Engineer: The target is a single-strand binding protein, and the site spans several strands, nearby loops and a helix. The binder is an antibody Fv, numbered sequentially along each chain.

Target: MNKVILMGRLTRDPELRYTSGENSMAVARYTLAIDRAVKKQGEQSADFINCVAFSKAAEFAEKYFRQGMRVLVSGRLQTAKEKIQKEQVIIVQVWMQMDL

Starting design: VH: EVQLVQSGAEVKKPGESLKISCKGSGYTFTKYRIGWVRQMPGKGLEWMGMINPKYSKPYYSEKFKVQVTISADKSISTAYLQWSSLKASDTAMYYCARNIRGGPLVLRYWGQGTLVTVSS VL: DIVMTQTPLSLSVTPGQPASISCRSSQSLDDGFFPGNLHWYLQKPGQSPQLLIYEISNRASGVPDRFSGSGSGTDFTLKISRVEAEDVGVYYCMQGVNRRATFGQGTKVEIK

The two are predicted to dock like this:
Amino acid sequence: MNKVILMGRLTRDPELRYTSGENSMAVARYTLAIDRAVKKQGEQSADFINCVAFSKAAEFAEKYFRQGMRVLVSGRLQTAKEKIQKEQVIIVQVWMQMDL
Amino acid sequence: EVQLVQSGAEVKKPGESLKISCKGSGYTFTKYRIGWVRQMPGKGLEWMGMINPKYSKPYYSEKFKVQVTISADKSISTAYLQWSSLKASDTAMYYCARNIRGGPLVLRYWGQGTLVTVSS
Amino acid sequence: DIVMTQTPLSLSVTPGQPASISCRSSQSLDDGFFPGNLHWYLQKPGQSPQLLIYEISNRASGVPDRFSGSGSGTDFTLKISRVEAEDVGVYYCMQGVNRRATFGQGTKVEIK
């Protein structure tokens, strides 16, 4: 079982790109700021979790998500190694805009 | 061939409204964002903002967010830059430019420019 | 906003000689979303700007190989290995972090 559920605010507008090749697919990346339940002096008050969305989830993020918007996402945790460092990201499977 | 053709030069007085256009051809208009760049006389380039015409979703630089409206009519493949009340300081050349599809903000194709002159 | 600072602002070059333009950002352009948020444009006299280099070092289609770009973090360079008469104009760097682009002031390149 690999399932993560997060509610937080976008730190920036999502960034969108398309994969190359015949089966071009939308990919959106964004970061959620998630408030910690217990805030300790000298520590971050929020966790910053990277999210990646594909296809319809990516198009929805491009259309509706903005910096500061509160969203609910669920998906699976995945390690990513495309850059100079290993990163953990959430592959978004379900999403909901929380601000009306 | 990809082309961005802008509306003609404008001479206006302070307080008047204005809407200039940028018509895209030679590509699928809704697949690419269109940006607007200002160049004041004798000055450099300034980013104003852009629009994703698929969703009619504009993005503004903070400086221009309340000064202009960016819009598009995808049925005629046209983006617009609009002022409700022009100022003399709005005198400039205005370019539209097409971004690449998704990806980073890169301005690959440029319109010919629209000269806007605002004087008493 | 990220401030982009170009040096020099004006450059007078003997034909056939190299030219180098520096672009420095007020903060790192490595934002974790795109690997290269720094691009170069040329505005020839009386013309619209044109894309020269995208994502730091990639030449746009039709741009001669005498143009090259390099850099990382906050420091970026455009080089012209042998300046030709058609290269005159104003060169601009641009960053595009968080869809909030800013341009450098421009560097005017002239032939002696």

Analyst: Every structure and effect on binding here is a computational prediction, not a measurement.

Engineer: Is the mutant with heavy-chain Arg101Lys and light-chain Arg99Leu better, worse or the same as the start?

Analyst: Predicted worse. Heavy-chain Arg101 rests against target Tyr18, while light-chain Arg99 hydrogen-bonds to the target's Pro14 backbone and salt-bridges its Glu62. Leucine's side chain can do neither, but the mutant has no reliable pose, and either mutation could be responsible.

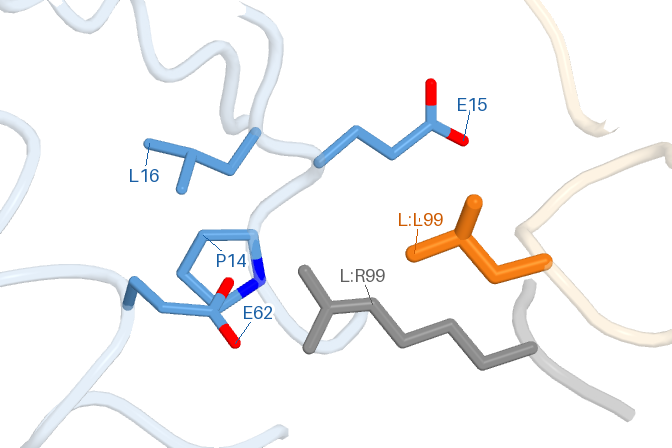
Light-chain Arg99Leu, old side chain gray and new orange, with target Pro14, Glu15, Leu16 and Glu62 in blue. Only one of the repeated predictions is pictured each time, with dashes for its possible hydrogen bonds; the text counts only contacts that most of the models share.

Engineer: Any binding benefit from heavy-chain Tyr59Lys?

Analyst: None, it's a predicted liability. The tyrosine hydrogen-bonds to target Glu62. Lysine's placement is uncertain, but a complementary charge apparently cannot replace a well-positioned hydroxyl.

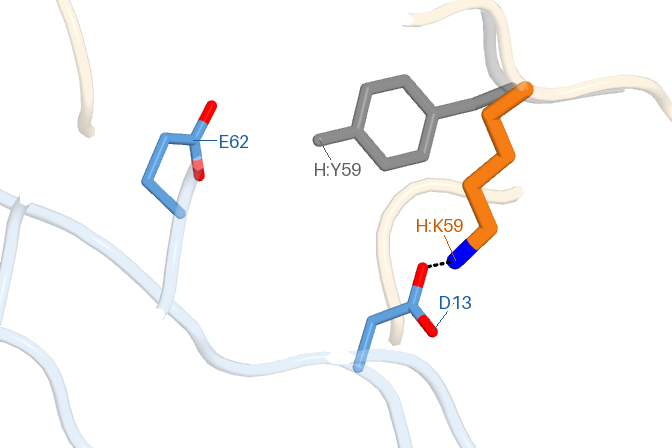
Heavy-chain Tyr59Lys with target Asp13 and Glu62.

Engineer: Are heavy-chain Arg33Thr and Asn52Asp together favourable or unfavourable?

Analyst: Unfavourable, as modelled. Both original residues engage target Glu62, arginine by a salt bridge and asparagine by a hydrogen bond. The new contacts are unclear, though threonine may be too short and aspartate may repel the glutamate.

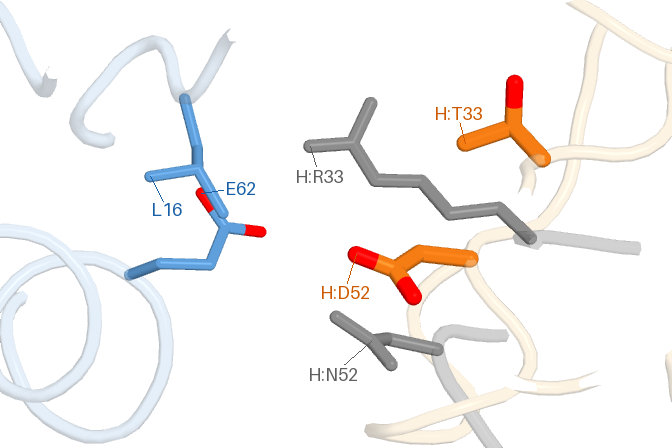
Heavy-chain Arg33Thr and Asn52Asp with target Leu16 and Glu62.

Engineer: How does heavy-chain Arg33Tyr with Gly102Thr compare with the running best?

Analyst: Predicted better, and both carry forward. Tyrosine replaces the salt bridge to target Glu62 with a hydrogen bond. Threonine sits against target Ser20, whereas glycine only grazes the surface.

Elsewhere, heavy-chain Arg101 gains a backbone hydrogen bond with target Tyr18, light-chain Phe33 gains one to target Arg29, and heavy-chain Pro104 meets target Arg17. Heavy-chain Lys57 lets go of target Lys63, and heavy-chain Gly103 loses its backbone bond to target Leu16. Neither mutation can take sole credit.

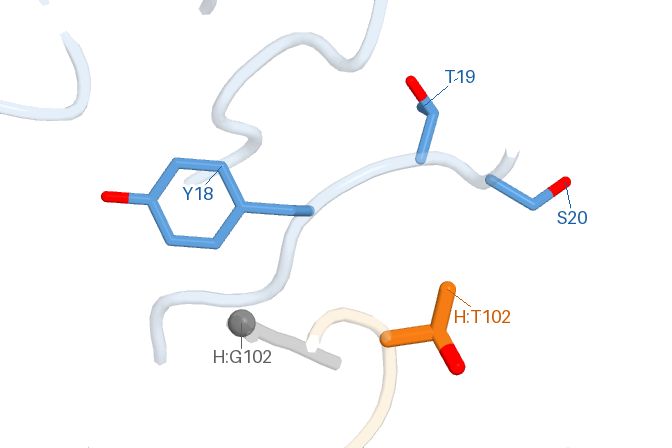
Heavy-chain Gly102Thr with target Tyr18, Thr19 and Ser20, the old binder laid onto the new pose.

Engineer: Any benefit from light-chain Arg99Asn?

Analyst: Yes, a predicted benefit, and it joins the running best. Asparagine keeps the hydrogen bond to the target's Pro14 backbone, giving up contact with its Glu15 and Leu16 and the salt bridge to its Glu62. Heavy-chain Arg101 also loses its backbone bond to target Tyr18. These losses don't explain the gain, though a shorter side chain may cost less to hold in place.

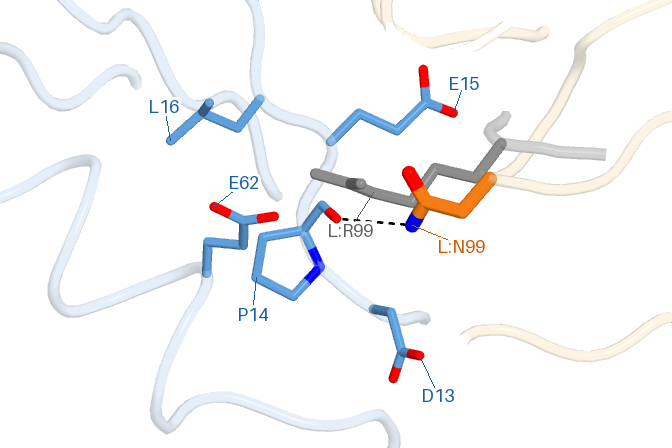
Light-chain Arg99Asn with target Pro14, Glu15, Leu16 and Glu62.

Engineer: Is heavy-chain Lys57Gly favourable or unfavourable?

Analyst: Strongly unfavourable in the prediction. Despite the like charge of target Arg66 nearby, lysine lies against target Glu62 and hydrogen-bonds to its backbone. The mutant cannot be placed reliably; glycine removes that side chain and may also loosen the loop.

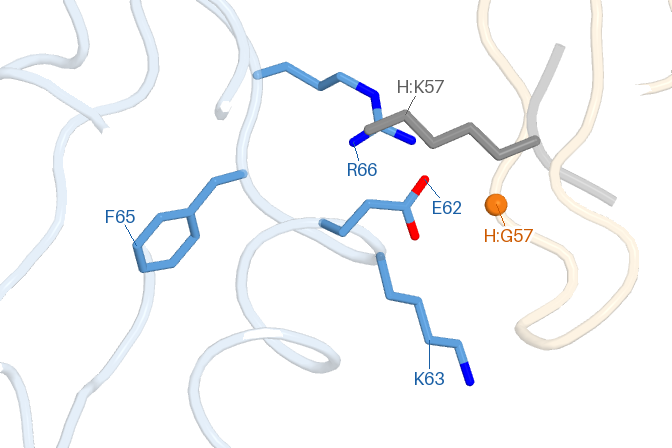
Heavy-chain Lys57Gly with target Glu62, Lys63, Phe65 and Arg66.

Engineer: Is heavy-chain Asn52Arg with light-chain Phe34His better, worse or the same?

Analyst: Predicted far worse, with no dependable pose. The asparagine hydrogen-bonds to target Glu62, and the phenylalanine covers target Glu15, Arg17, Val27 and Arg29. Arginine could crowd the first spot, or the smaller, more polar histidine could cover the second poorly.

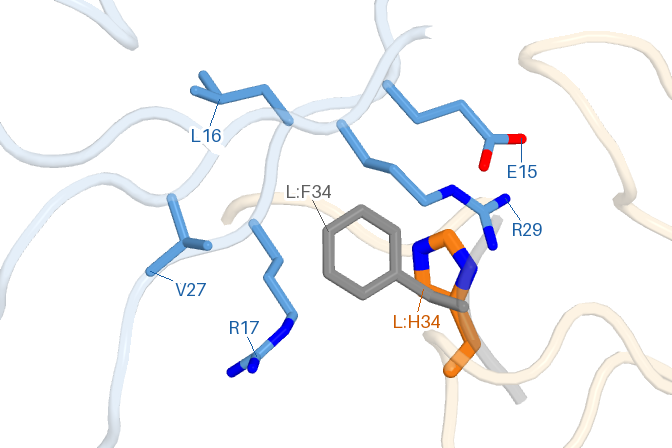
Light-chain Phe34His with target Glu15, Arg17, Val27 and Arg29.

Engineer: Does binding benefit from heavy-chain Arg101Gln with light-chain Phe34Met?

Analyst: No, it's expected to suffer. Glutamine trades packing against target Tyr18 for a hydrogen bond to the target's Gly21 backbone. Methionine keeps only target Arg17 from the ring's patch.

Light-chain Asp31 gains a salt bridge and backbone hydrogen bond to target Arg29. Target Arg17 picks up light-chain Phe33 but loses heavy-chain Pro104 and its hydrogen bond with light-chain Asn37. Reduced packing is a plausible cause, from either mutation or both.

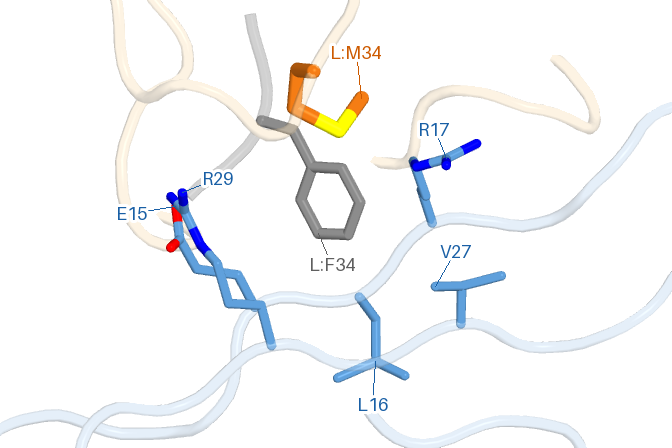
Light-chain Phe34Met with target Glu15, Arg17, Val27 and Arg29.

Engineer: State whether light-chain Phe33Trp with Asn98Glu is favourable or unfavourable.

Analyst: Computed as unfavourable. Phenylalanine lies across target Arg12, Glu15, Arg29, Tyr30 and Thr31, while tryptophan shifts to target Arg29, Asn50 and Val52. Glutamate keeps asparagine's backbone hydrogen bond to target Glu15 and adds packing and a salt bridge with target Arg12. The displaced ring may outweigh that addition, but the effects aren't separated.

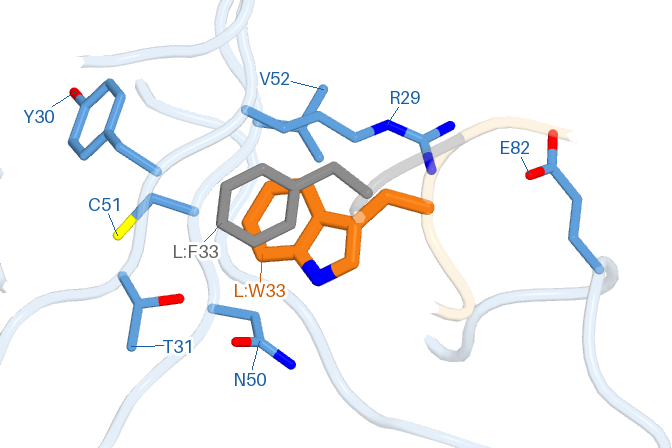
Light-chain Phe33Trp with target Arg29, Thr31, Asn50 and Val52, the old binder laid onto the new pose.

Engineer: Where does light-chain Gly32Ser with Phe34Ile stand against the running best?

Analyst: Far worse, by prediction. Glycine only brushes target Arg12 and Glu15, but may allow a loop shape that serine resists. Branched isoleucine lacks the flat face that phenylalanine lays on the strands. Without a trustworthy pose, both remain inferences.

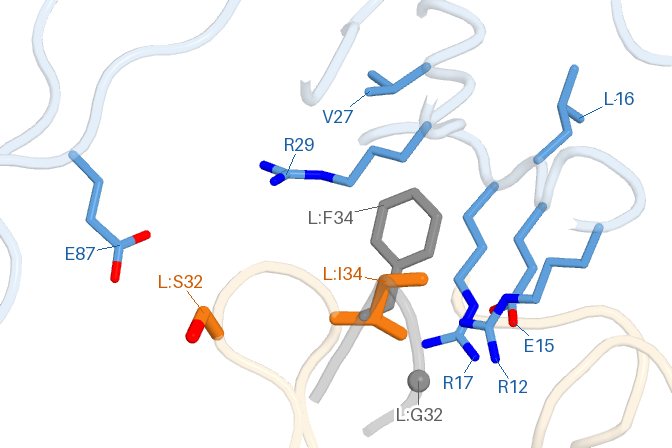
Light-chain Gly32Ser and Phe34Ile with target Arg12, Glu15, Arg17 and Arg29, the mutant laid onto the earlier pose.

Engineer: Any benefit from light-chain Phe34Tyr alone?

Analyst: None, it's a large predicted liability. Tyrosine adds only a hydroxyl to the ring that covers target Val27 and its neighbours. Its contacts are unresolved, but the patch may lack room or a partner for that polar group.

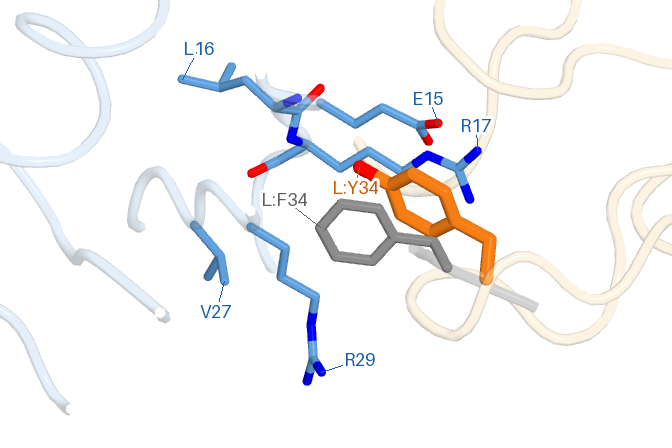
Light-chain Phe34Tyr with target Glu15, Arg17, Val27 and Arg29, the mutant laid onto the earlier pose.

Engineer: Favourable or unfavourable: heavy-chain Tyr55Gln with light-chain Asn99Lys?

Analyst: Very unfavourable, as computed. The tyrosine hydrogen-bonds to target Glu59 and leans on target Lys63, and the asparagine bonds to the target's Pro14 backbone. No clear pose emerges. Losing the ring could matter, as could lysine's extra length.

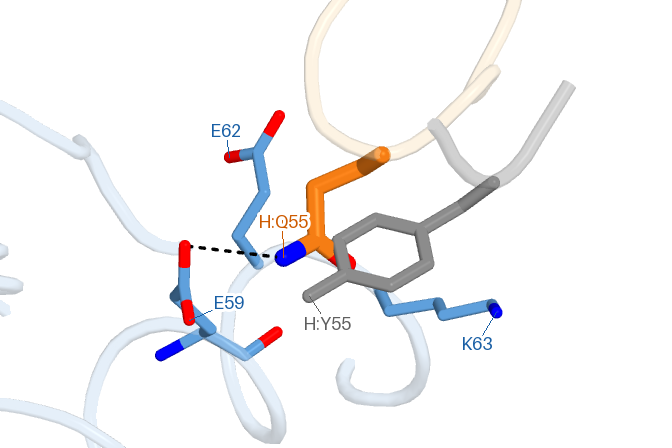
Heavy-chain Tyr55Gln with target Glu59, Glu62 and Lys63.

Engineer: Is heavy-chain Tyr55Lys with Arg101Phe better, worse or the same?

Analyst: Predicted far worse, and its geometry is uncertain. Lysine replaces the ring beside target Lys63 with a like charge, and phenylalanine replaces the flexible arginine at target Tyr18 with a rigid, nonpolar group. Either might disturb the fit.

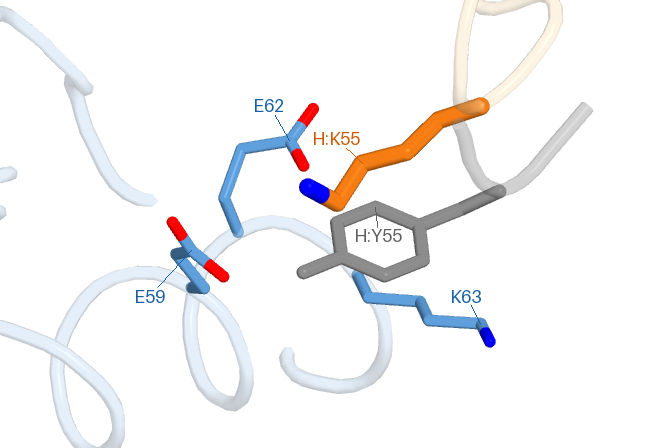
Heavy-chain Tyr55Lys with target Glu59, Glu62 and Lys63.

Engineer: Any binding benefit from heavy-chain Tyr55Phe with Gly103Asn?

Analyst: Yes, a predicted benefit, and both enter the running best. Phenylalanine gives up the hydrogen bond to target Glu59 but lies along target Glu59, Glu62 and Lys63, probably against their carbon stretches. Asparagine settles on target Arg17, which glycine hardly reaches.

Heavy-chain Tyr33 also gains packing and a hydrogen bond with target Tyr18, and heavy-chain Arg101 bonds to target Ser24. A closer fit may explain the result, which belongs to the pair.

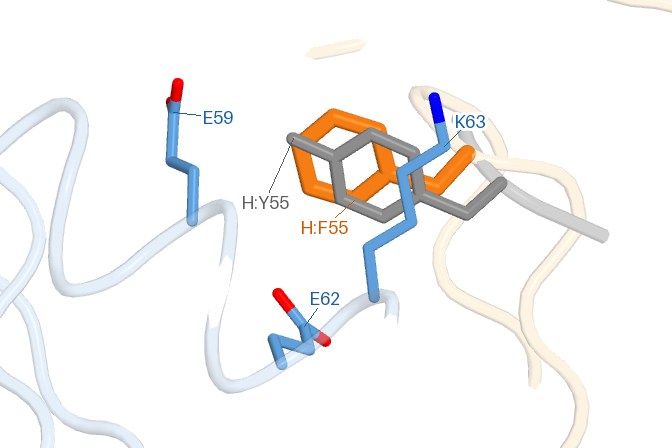
Heavy-chain Tyr55Phe with target Glu59, Glu62 and Lys63.

Engineer: Is light-chain Gly32Asp favourable or unfavourable?

Analyst: Neither; it looks neutral in the prediction, so glycine stays. Glycine skims target Arg12 and Glu15, and aspartate just grazes target Lys83. Light-chain Asp31 gains a salt bridge to target Arg29, but nears the like-charged target Glu15 and loses its backbone bond to target Arg12. Light-chain Phe33 gains target Val52 while losing target Arg12 and its backbone bond to target Glu15. These changes seem to cancel.

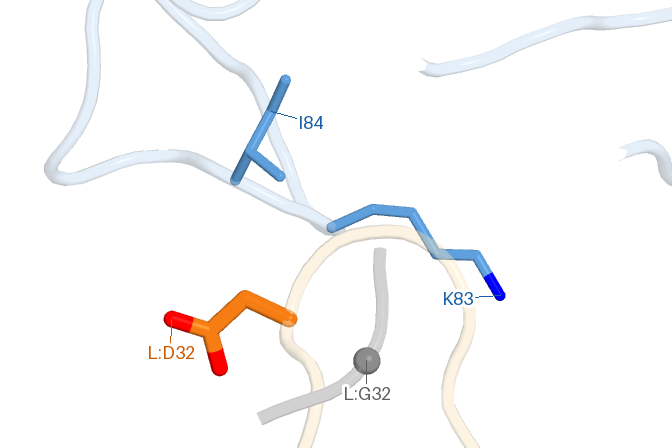
Light-chain Gly32Asp with target Lys83 and Ile84, the old binder laid onto the new pose.

Engineer: Is heavy-chain Phe55His with Pro104Leu better, worse or the same?

Analyst: Modelled as far worse, with no reliable placement. Phenylalanine lines the target helix, and proline touches target Leu16. Histidine may pack less well, or leucine may free a loop that proline holds in shape.

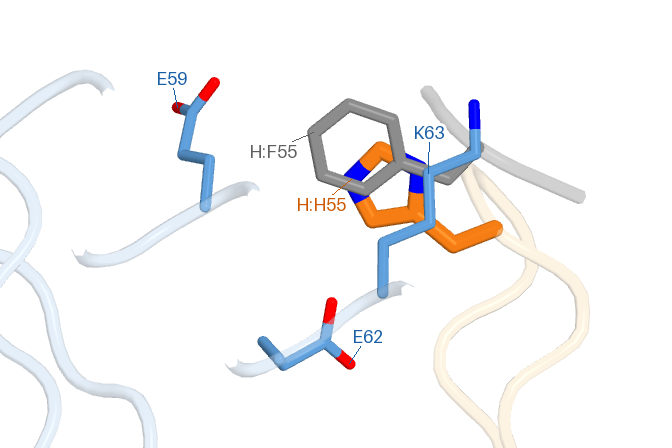
Heavy-chain Phe55His with target Glu59, Glu62 and Lys63.

Engineer: Which design ranks highest overall?

Analyst: The one with heavy-chain Arg33Tyr, Tyr55Phe, Gly102Thr and Gly103Asn, plus light-chain Arg99Asn. It is predicted to bind far better than the start, with a confidently modelled interface.

Its sequence: VH: EVQLVQSGAEVKKPGESLKISCKGSGYTFTKYYIGWVRQMPGKGLEWMGMINPKFSKPYYSEKFKVQVTISADKSISTAYLQWSSLKASDTAMYYCARNIRTNPLVLRYWGQGTLVTVSS VL: DIVMTQTPLSLSVTPGQPASISCRSSQSLDDGFFPGNLHWYLQKPGQSPQLLIYEISNRASGVPDRFSGSGSGTDFTLKISRVEAEDVGVYYCMQGVNNRATFGQGTKVEIK

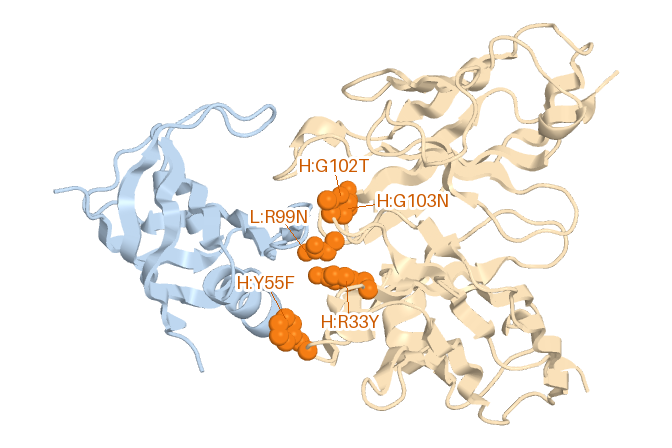
The whole final complex, target pale blue and binder pale orange, with side chains that differ from the start as orange spheres.

Engineer: So what does this target want from a binder?

Analyst: At the helix, the predictions favour neutral hydrogen-bond donors around target Glu62: heavy-chain Tyr33, Asn52 and Tyr59. Heavy-chain Lys57 reaches that glutamate's backbone, heavy-chain Lys54 pairs with target Glu59, and heavy-chain Phe55 supplies a nonpolar ring.

On the strands, they favour phenylalanines at light-chain positions 33 and 34, spread around target Glu15 and Arg29, with a short donor, light-chain Asn99, for the nearby target Pro14 backbone. Heavy-chain Arg101, Thr102, Asn103 and Pro104 fit along target Leu16 to Tyr18 and the adjoining loop.

The clearest things to avoid are lysine at heavy-chain 59, glycine at heavy-chain 57 and tyrosine at light-chain 34. Paired mutations also caution, less directly, against charge at heavy-chain 52, polar replacements for the ring at heavy-chain 55, tryptophan at light-chain 33 and other substitutes for light-chain Phe34. Although this surface is rich in charges, the predictions appear to favour close packing and well-placed hydrogen bonds over extra salt bridges.